# Editing a nanobody against YmaF

The target is YmaF from Sporomusaceae.

Target sequence: MSEEQERKPGHEDNEGRRGVHVHGYNTLTEVADEHQHVIMGVSAPARLAEGSHIHRVRGRTSFHVDHWHWYDVLSGPAVAMPGGQHIHYFAGETSFDDNHTHDYSGVLGLSPDVMDDDCDDDKYYMMKPKYPKRD

Starting nanobody, numbered sequentially along the chain: QVQLVESGGGLVQPGGSLRLSCAASGSFSRIYVAGWYRQAPGEQRESVASMLSNGQTFYADSVKGRFTISRDNAKNTVALQMNSLKPEDTAVYYCHALVALGRRTGNYWGQGTQVTVSS

Backbone model:
Amino acid sequence: MSEEQERKPGHEDNEGRRGVHVHGYNTLTEVADEHQHVIMGVSAPARLAEGSHIHRVRGRTSFHVDHWHWYDVLSGPAVAMPGGQHIHYFAGETSFDDNHTHDYSGVLGLSPDVMDDDCDDDKYYMMKPKYPKRD
Amino acid sequence: QVQLVESGGGLVQPGGSLRLSCAASGSFSRIYVAGWYRQAPGEQRESVASMLSNGQTFYADSVKGRFTISRDNAKNTVALQMNSLKPEDTAVYYCHALVALGRRTGNYWGQGTQVTVSS
């Protein structure tokens, strides 16, 4: 039964069902070796940590000056924004490639706050009482 | 490794002020983001204010205009000036930092300091 988790739809999420949202990002590295790279993409889904949630931010930079770098960090916790949305900060140092690294920092863009309560769609709950949460 | 220690909490009347301070110590190369979060009993921890290394700040709507975050890079401290306090601001306040540790980045939290606003 536990061995079948990967084959079942809706059970591929190891962090439980509260953290399915993602964030887009787009930033430039700091200058190193007289150039920059773009860091852009979509974060991993949320995972519960640090009294809030965080996201993994990993990928390759843009290709520039005949190379790219890898980046792989965990974001900071959620920062609340107007309209029931939030952001995260991320920062780090790229992999060492072509005899250098770049420092980088950025913001994971807006995403709605409601993801933590919705293992099911809210419209599916309109016909049922909500389950009490454990205190 | 890295340790954050808050101070400055306490009991204050509505309309009063407090200044929280957070000192970072240990082995680290850079603080990317520092900020304050708060948690009331039975509630989730919520963001209050954050400051990026470039000086840009963000505030929760509930504290804008009343709270001010600042940094002293020479002392590796971050402070939260809290004015016009309301009973709703009662919570444990935690300092947070996103920190460089060589090639790695980590999230660090203080142990928390209690702020109580009571008439």

All structures and binding effects here are computed predictions, not measurements.

## F58A

Binder F58, in CDR2, only grazes target V79 and Y89. Does F58A strengthen or weaken the predicted complex?

Result: It weakens it, so the starting design remains the reference. The binder adopts another pose, with A58 against target P82. The ring may help position the binder despite its light contact.

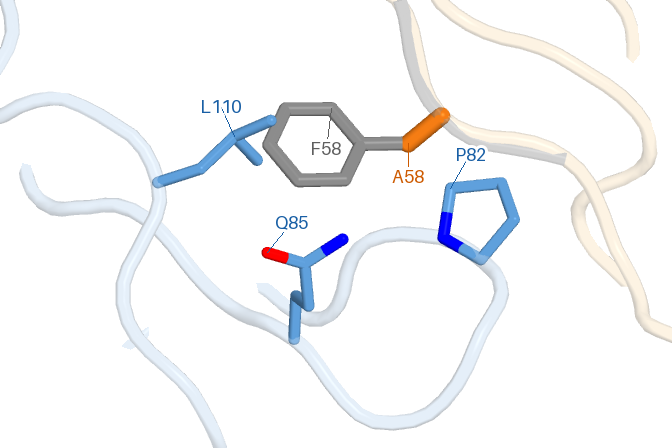
F58A near target P82, Q85 and L110, with the old binder overlaid on the new pose (old side chain gray, new orange, target blue). Throughout, dashed lines are the polar contacts of just the one model drawn; the discussion ignores those that don't recur across predictions.

## Y32I

Binder Y32, in CDR1, rests against target A91 and G92. Should the Y32I mutant be considered a downgrade?

Result: Yes, a large predicted downgrade, and it is dropped. No reliable pose emerges. Isoleucine branches close to the backbone and may fit poorly here.

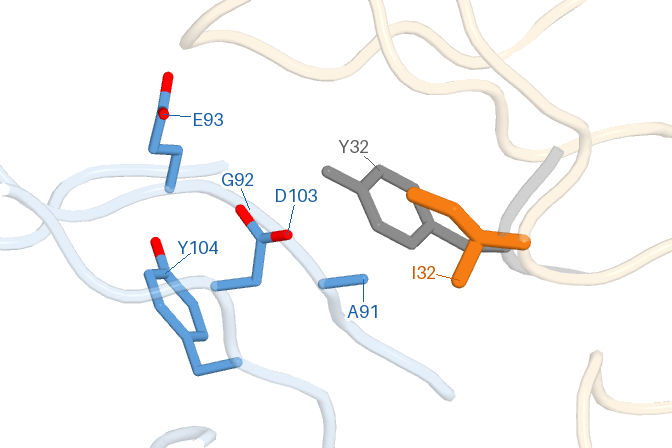
Y32I near target A91, G92, E93, D103 and Y104.

## L101P

Binder L101, in CDR3, has no lasting target contact. Would L101P be a gain or a loss for binding?

Result: A predicted gain, and this mutant becomes the reference. P101 meets target E93 and D103. Binder Y32 reaches target S105, while binder T105 loses its hydrogen bond to the target A91 backbone. Proline restricts the backbone and may hold the loop against the target.

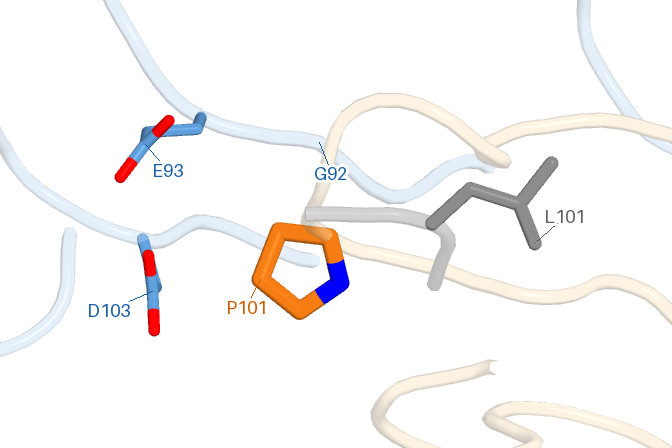
L101P near target G92, E93 and D103, with the old binder overlaid on the new pose.

## V33T and F58N

Binder V33, in CDR1, contacts target Y89, and binder F58 now lies against target V79, A80 and M81. Do V33T and F58N together strengthen or weaken the complex?

Result: They strengthen it in the model, and both join the reference. T33 still contacts target Y89, while N58 touches target V79 and hydrogen-bonds to Y89. That bond plausibly helps, but neither edit is tested alone.

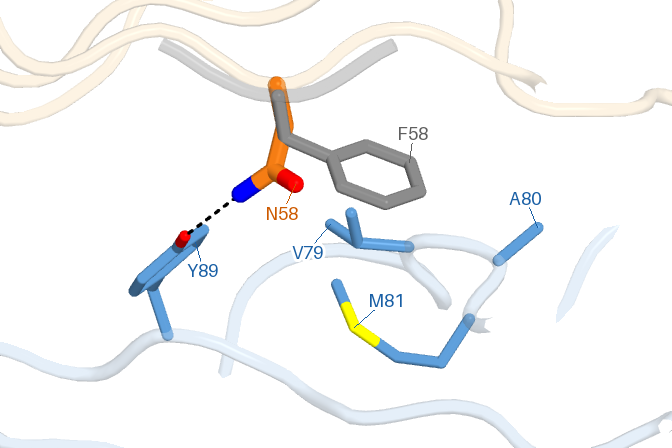
F58N near target V79, A80, M81 and Y89.

## Y32H

Binder Y32 now contacts target F90, A91 and S105. Is Y32H a step down from the reference?

Result: No, essentially a lateral move in predicted binding, so Y32 stays. H32 keeps target A91 and S105 but loses F90, suggesting that this contact is dispensable.

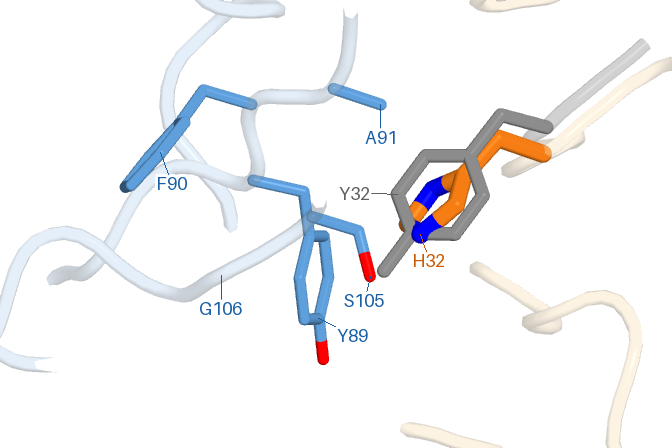
Y32H near target Y89, F90, A91, S105 and G106.

## Y32S

Would Y32S, which removes the binder ring lying against target F90, A91 and S105, be a gain or a loss?

Result: Neither, by prediction, and the reference stands. S32 only brushes target A91 and S105, so a ring appears unnecessary in this background.

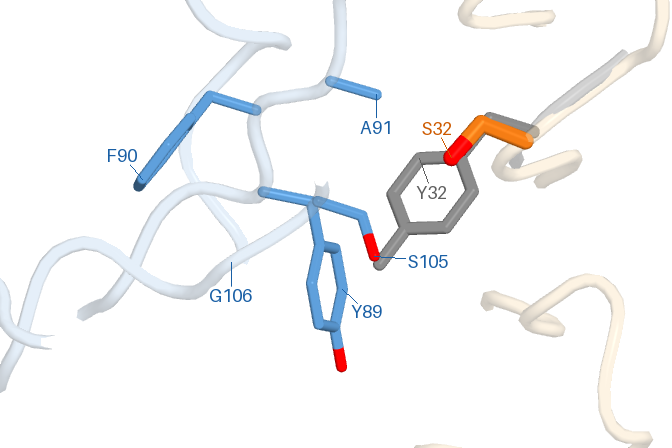
Y32S near target Y89, F90, A91, S105 and G106.

## T105N

Binder T105, in CDR3, makes only faint contact with target V73 and A91. Does T105N strengthen or weaken the complex?

Result: It strengthens the modelled complex and is carried forward. N105 settles against target L74. Binder L98 gains target G76, and binder R104 reaches target D72, though near the like-charged R56. Binder P101 loses target D103. Asparagine may let CDR3 sit closer to the target's D72–G76 stretch.

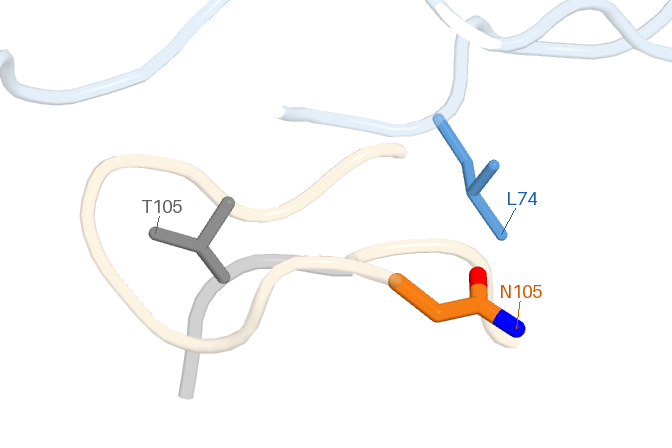
T105N near target L74, with the old binder overlaid on the new pose.

## T33I

Binder T33 sits against target Y89. Should T33I count as a downgrade?

Result: Yes, a large one in the prediction, so T33 stays. I33 still touches target Y89, but binder L98 loses target G76 and binder R104 leaves target D72 and R56. Isoleucine, larger than threonine or valine, may displace CDR3.

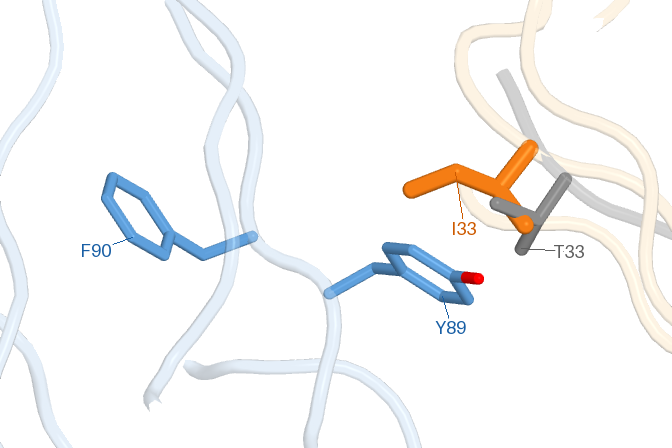
T33I near target Y89 and F90.

## H96R

Binder H96, at the base of CDR3, lies against target P77. Is H96R a gain or a loss for binding?

Result: A large predicted loss, and it is discarded. The pose changes, and R96 forms a salt bridge with target E30. The long, charged side chain probably cannot fit beside target P77.

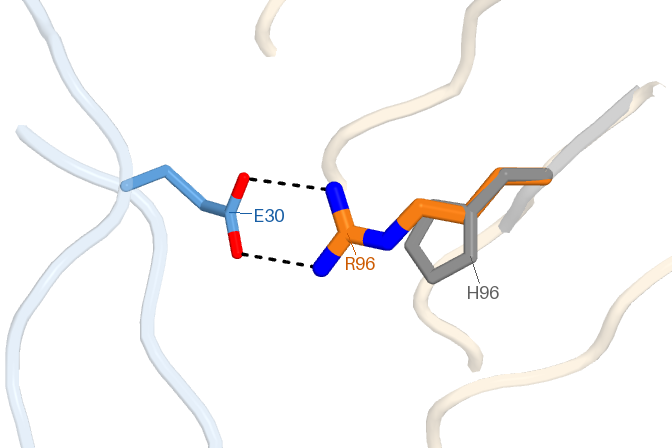
H96R near target E30, with the old binder overlaid on the new pose.

## Y59S and H96F

Binder Y59, in CDR2, skims target A80, and binder H96 contacts target P77. Do Y59S and H96F strengthen or weaken the complex?

Result: They weaken the computed complex, and neither is kept. S59 has no stable contact, while F96 still meets target P77. Binder P101 gains target G92, but binder N58 loses target V79, binder L98 loses target G76, and binder R104 moves away from target R56. Either edit could be responsible.

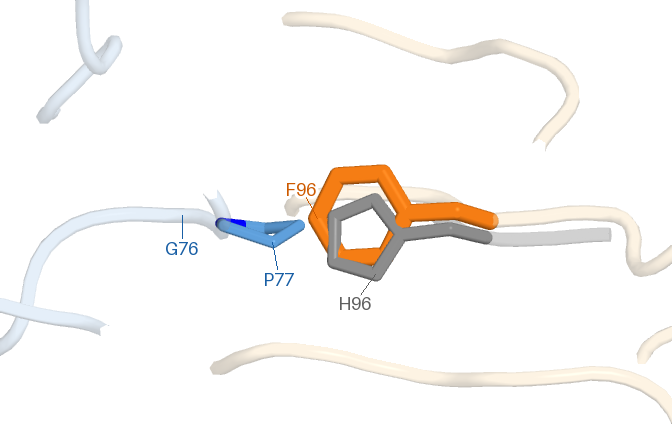
H96F near target G76 and P77.

## Y32L and P101S

Binder Y32 now contacts target Y89, A91 and S105, and binder P101 contacts target E93. Is the mutant with Y32L and P101S a downgrade?

Result: Yes, a large predicted downgrade, so the reference holds. L32 loses target Y89, and S101 makes no lasting contact. Binder R104 loses its salt bridge to target D72, although binder R103 gains target S95 and binder N105 hydrogen-bonds to the target backbone at L74 and A91. Removing proline may loosen CDR3, but the two edits cannot be separated.

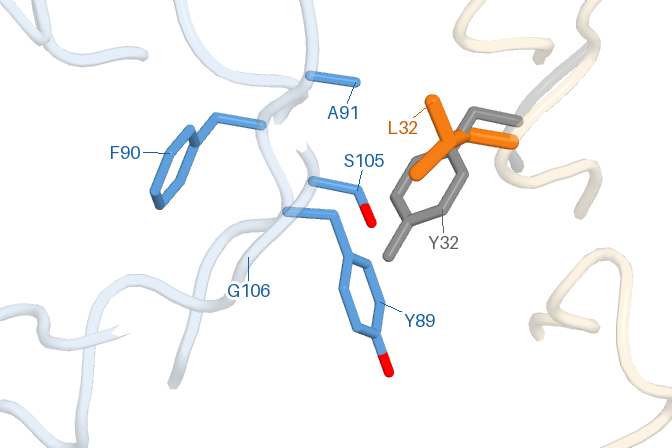
Y32L near target Y89, F90, A91, S105 and G106.

## Y59F

Binder Y59 only brushes target A80. Would Y59F be a gain or a loss?

Result: Neither, as modelled, and Y59 stays. F59 makes the same faint contact, so the hydroxyl seems to contribute little.

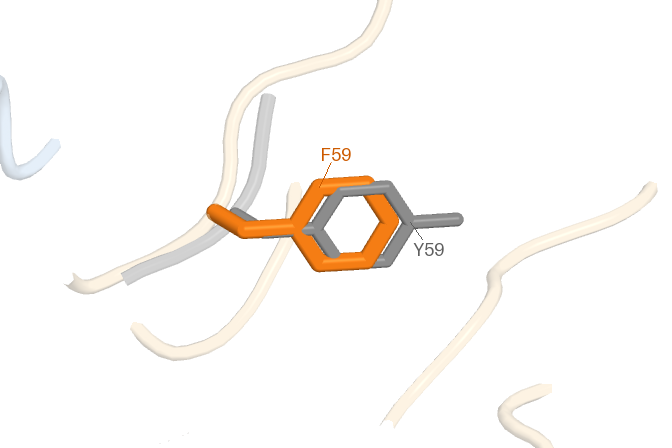
Y59F, with no target residue close enough to draw.

## Y32Q

Binder Y32 lies against target Y89, A91 and S105. Does Y32Q strengthen or weaken the complex?

Result: It is predicted to weaken it and is set aside. Q32 keeps only target A91. Binder P101 regains target D103, but binder L98 loses target G76 and binder R104 leaves target D72 and R56. Since serine is tolerated in an earlier reference, this CDR3 shift may matter more than the missing ring.

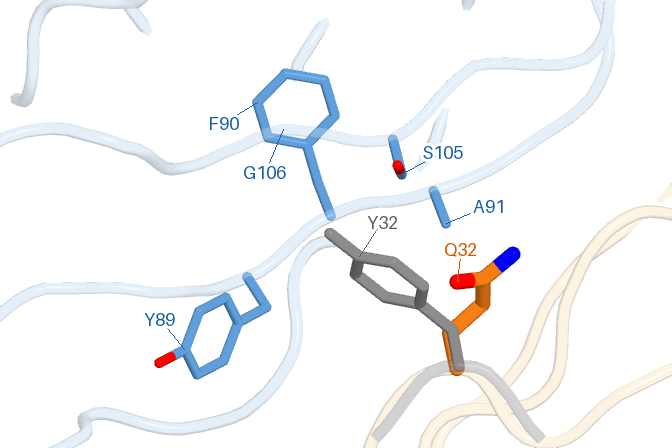
Y32Q near target Y89, F90, A91, S105 and G106.

## L98I

Binder L98, in CDR3, nestles against target G76, Y89 and F90. Is L98I a step down?

Result: Yes, a predicted downgrade, so L98 stays. I98 keeps target G76 and Y89 but loses F90. The two side chains are equal in size, so leucine's shape probably suits this hydrophobic patch better.

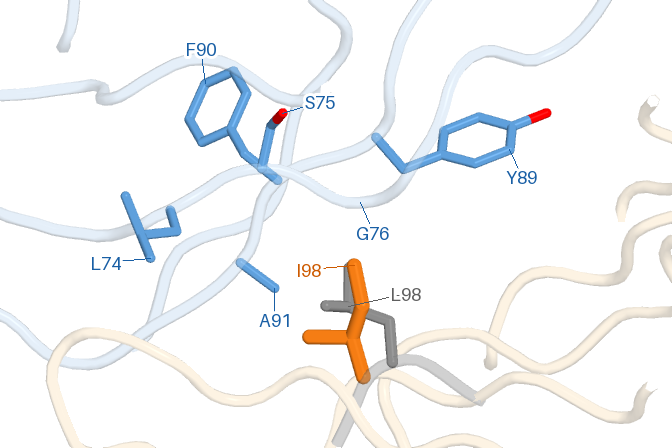
L98I near target L74, S75, G76, Y89, F90 and A91.

## V99L

Binder V99, in CDR3, makes no consistent target contact. Would V99L be a gain or a loss?

Result: A predicted loss, and V99 stays. L99 makes no steady contact either. Binder P101 gains target D103, but binder A100 loses target A91 and binder R104 loses its salt bridge to target D72. Valine may support the loop's shape.

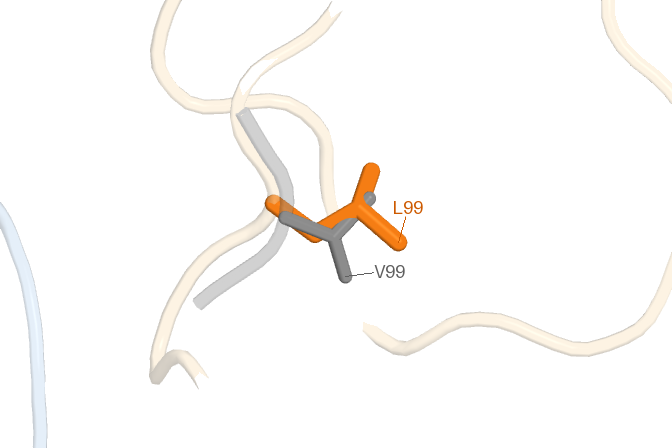
V99L, with no target residue close enough to draw.

## T33V and P101L

Binder T33 contacts target Y89, and binder P101 contacts target E93. Do T33V and P101L, both starting residues restored, strengthen or weaken the complex?

Result: They greatly weaken it in the model and are not kept. The pose changes, with V33 still touching target Y89 and L101 making no lasting contact. This fits the earlier benefit of proline, though T33V may also contribute.

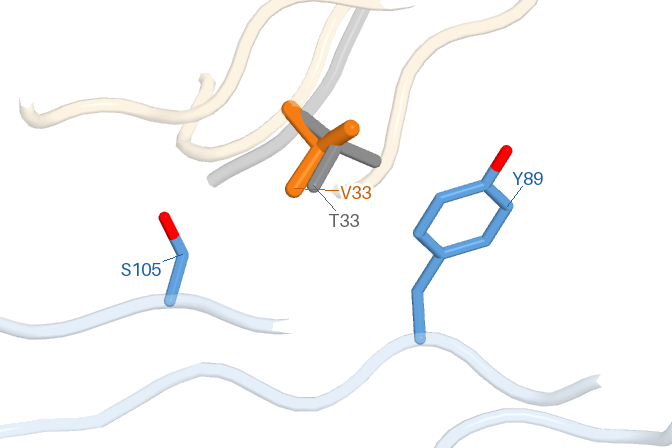
T33V near target Y89 and S105, with the old binder overlaid on the new pose.

## The best design

The best design carries V33T, F58N, L101P and T105N. It is predicted to bind far better than the start, with a confidently modelled interface.

Final sequence: QVQLVESGGGLVQPGGSLRLSCAASGSFSRIYTAGWYRQAPGEQRESVASMLSNGQTNYADSVKGRFTISRDNAKNTVALQMNSLKPEDTAVYYCHALVAPGRRNGNYWGQGTQVTVSS

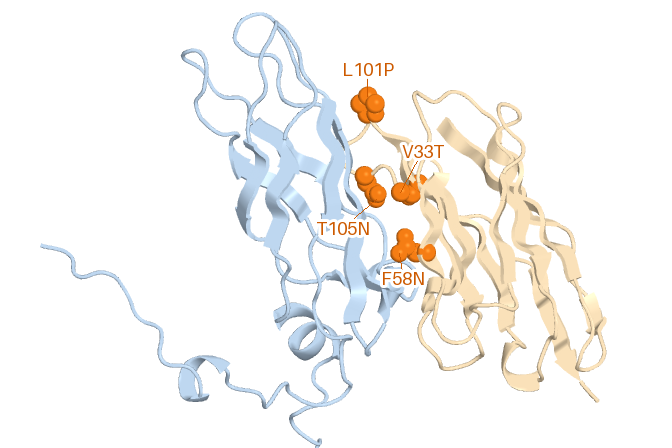
The final complex, with the target pale blue, the binder pale orange and the changed side chains as orange spheres.

## What the predictions favor against YmaF

Around target Y89 and F90, the predictions favor leucine at binder position 98, a small side chain at 33, and asparagine at 58 to hydrogen-bond with Y89. The evidence for T33 and N58 comes from paired edits. Binder position 32 accepts tyrosine, histidine or serine, but fares poorly with isoleucine or glutamine.

In CDR3, they favor binder H96 against target P77, P101 against target E93 and N105 against target L74, with binder R104 placed to pair with target D72. Binder V99 appears to help indirectly.

Other binder contacts are never edited, so their importance is untested: Y37, S47 and N107 hydrogen-bond to the target backbone between S75 and A80, while R45 and W109 meet target E50.

The predictions disfavor extra bulk at binder positions 33 and 99, arginine at 96, isoleucine at 98 and alanine at 58. A new salt bridge or hydrogen bond does not guarantee a predicted gain when the pose or the CDR3 contacts shift with it.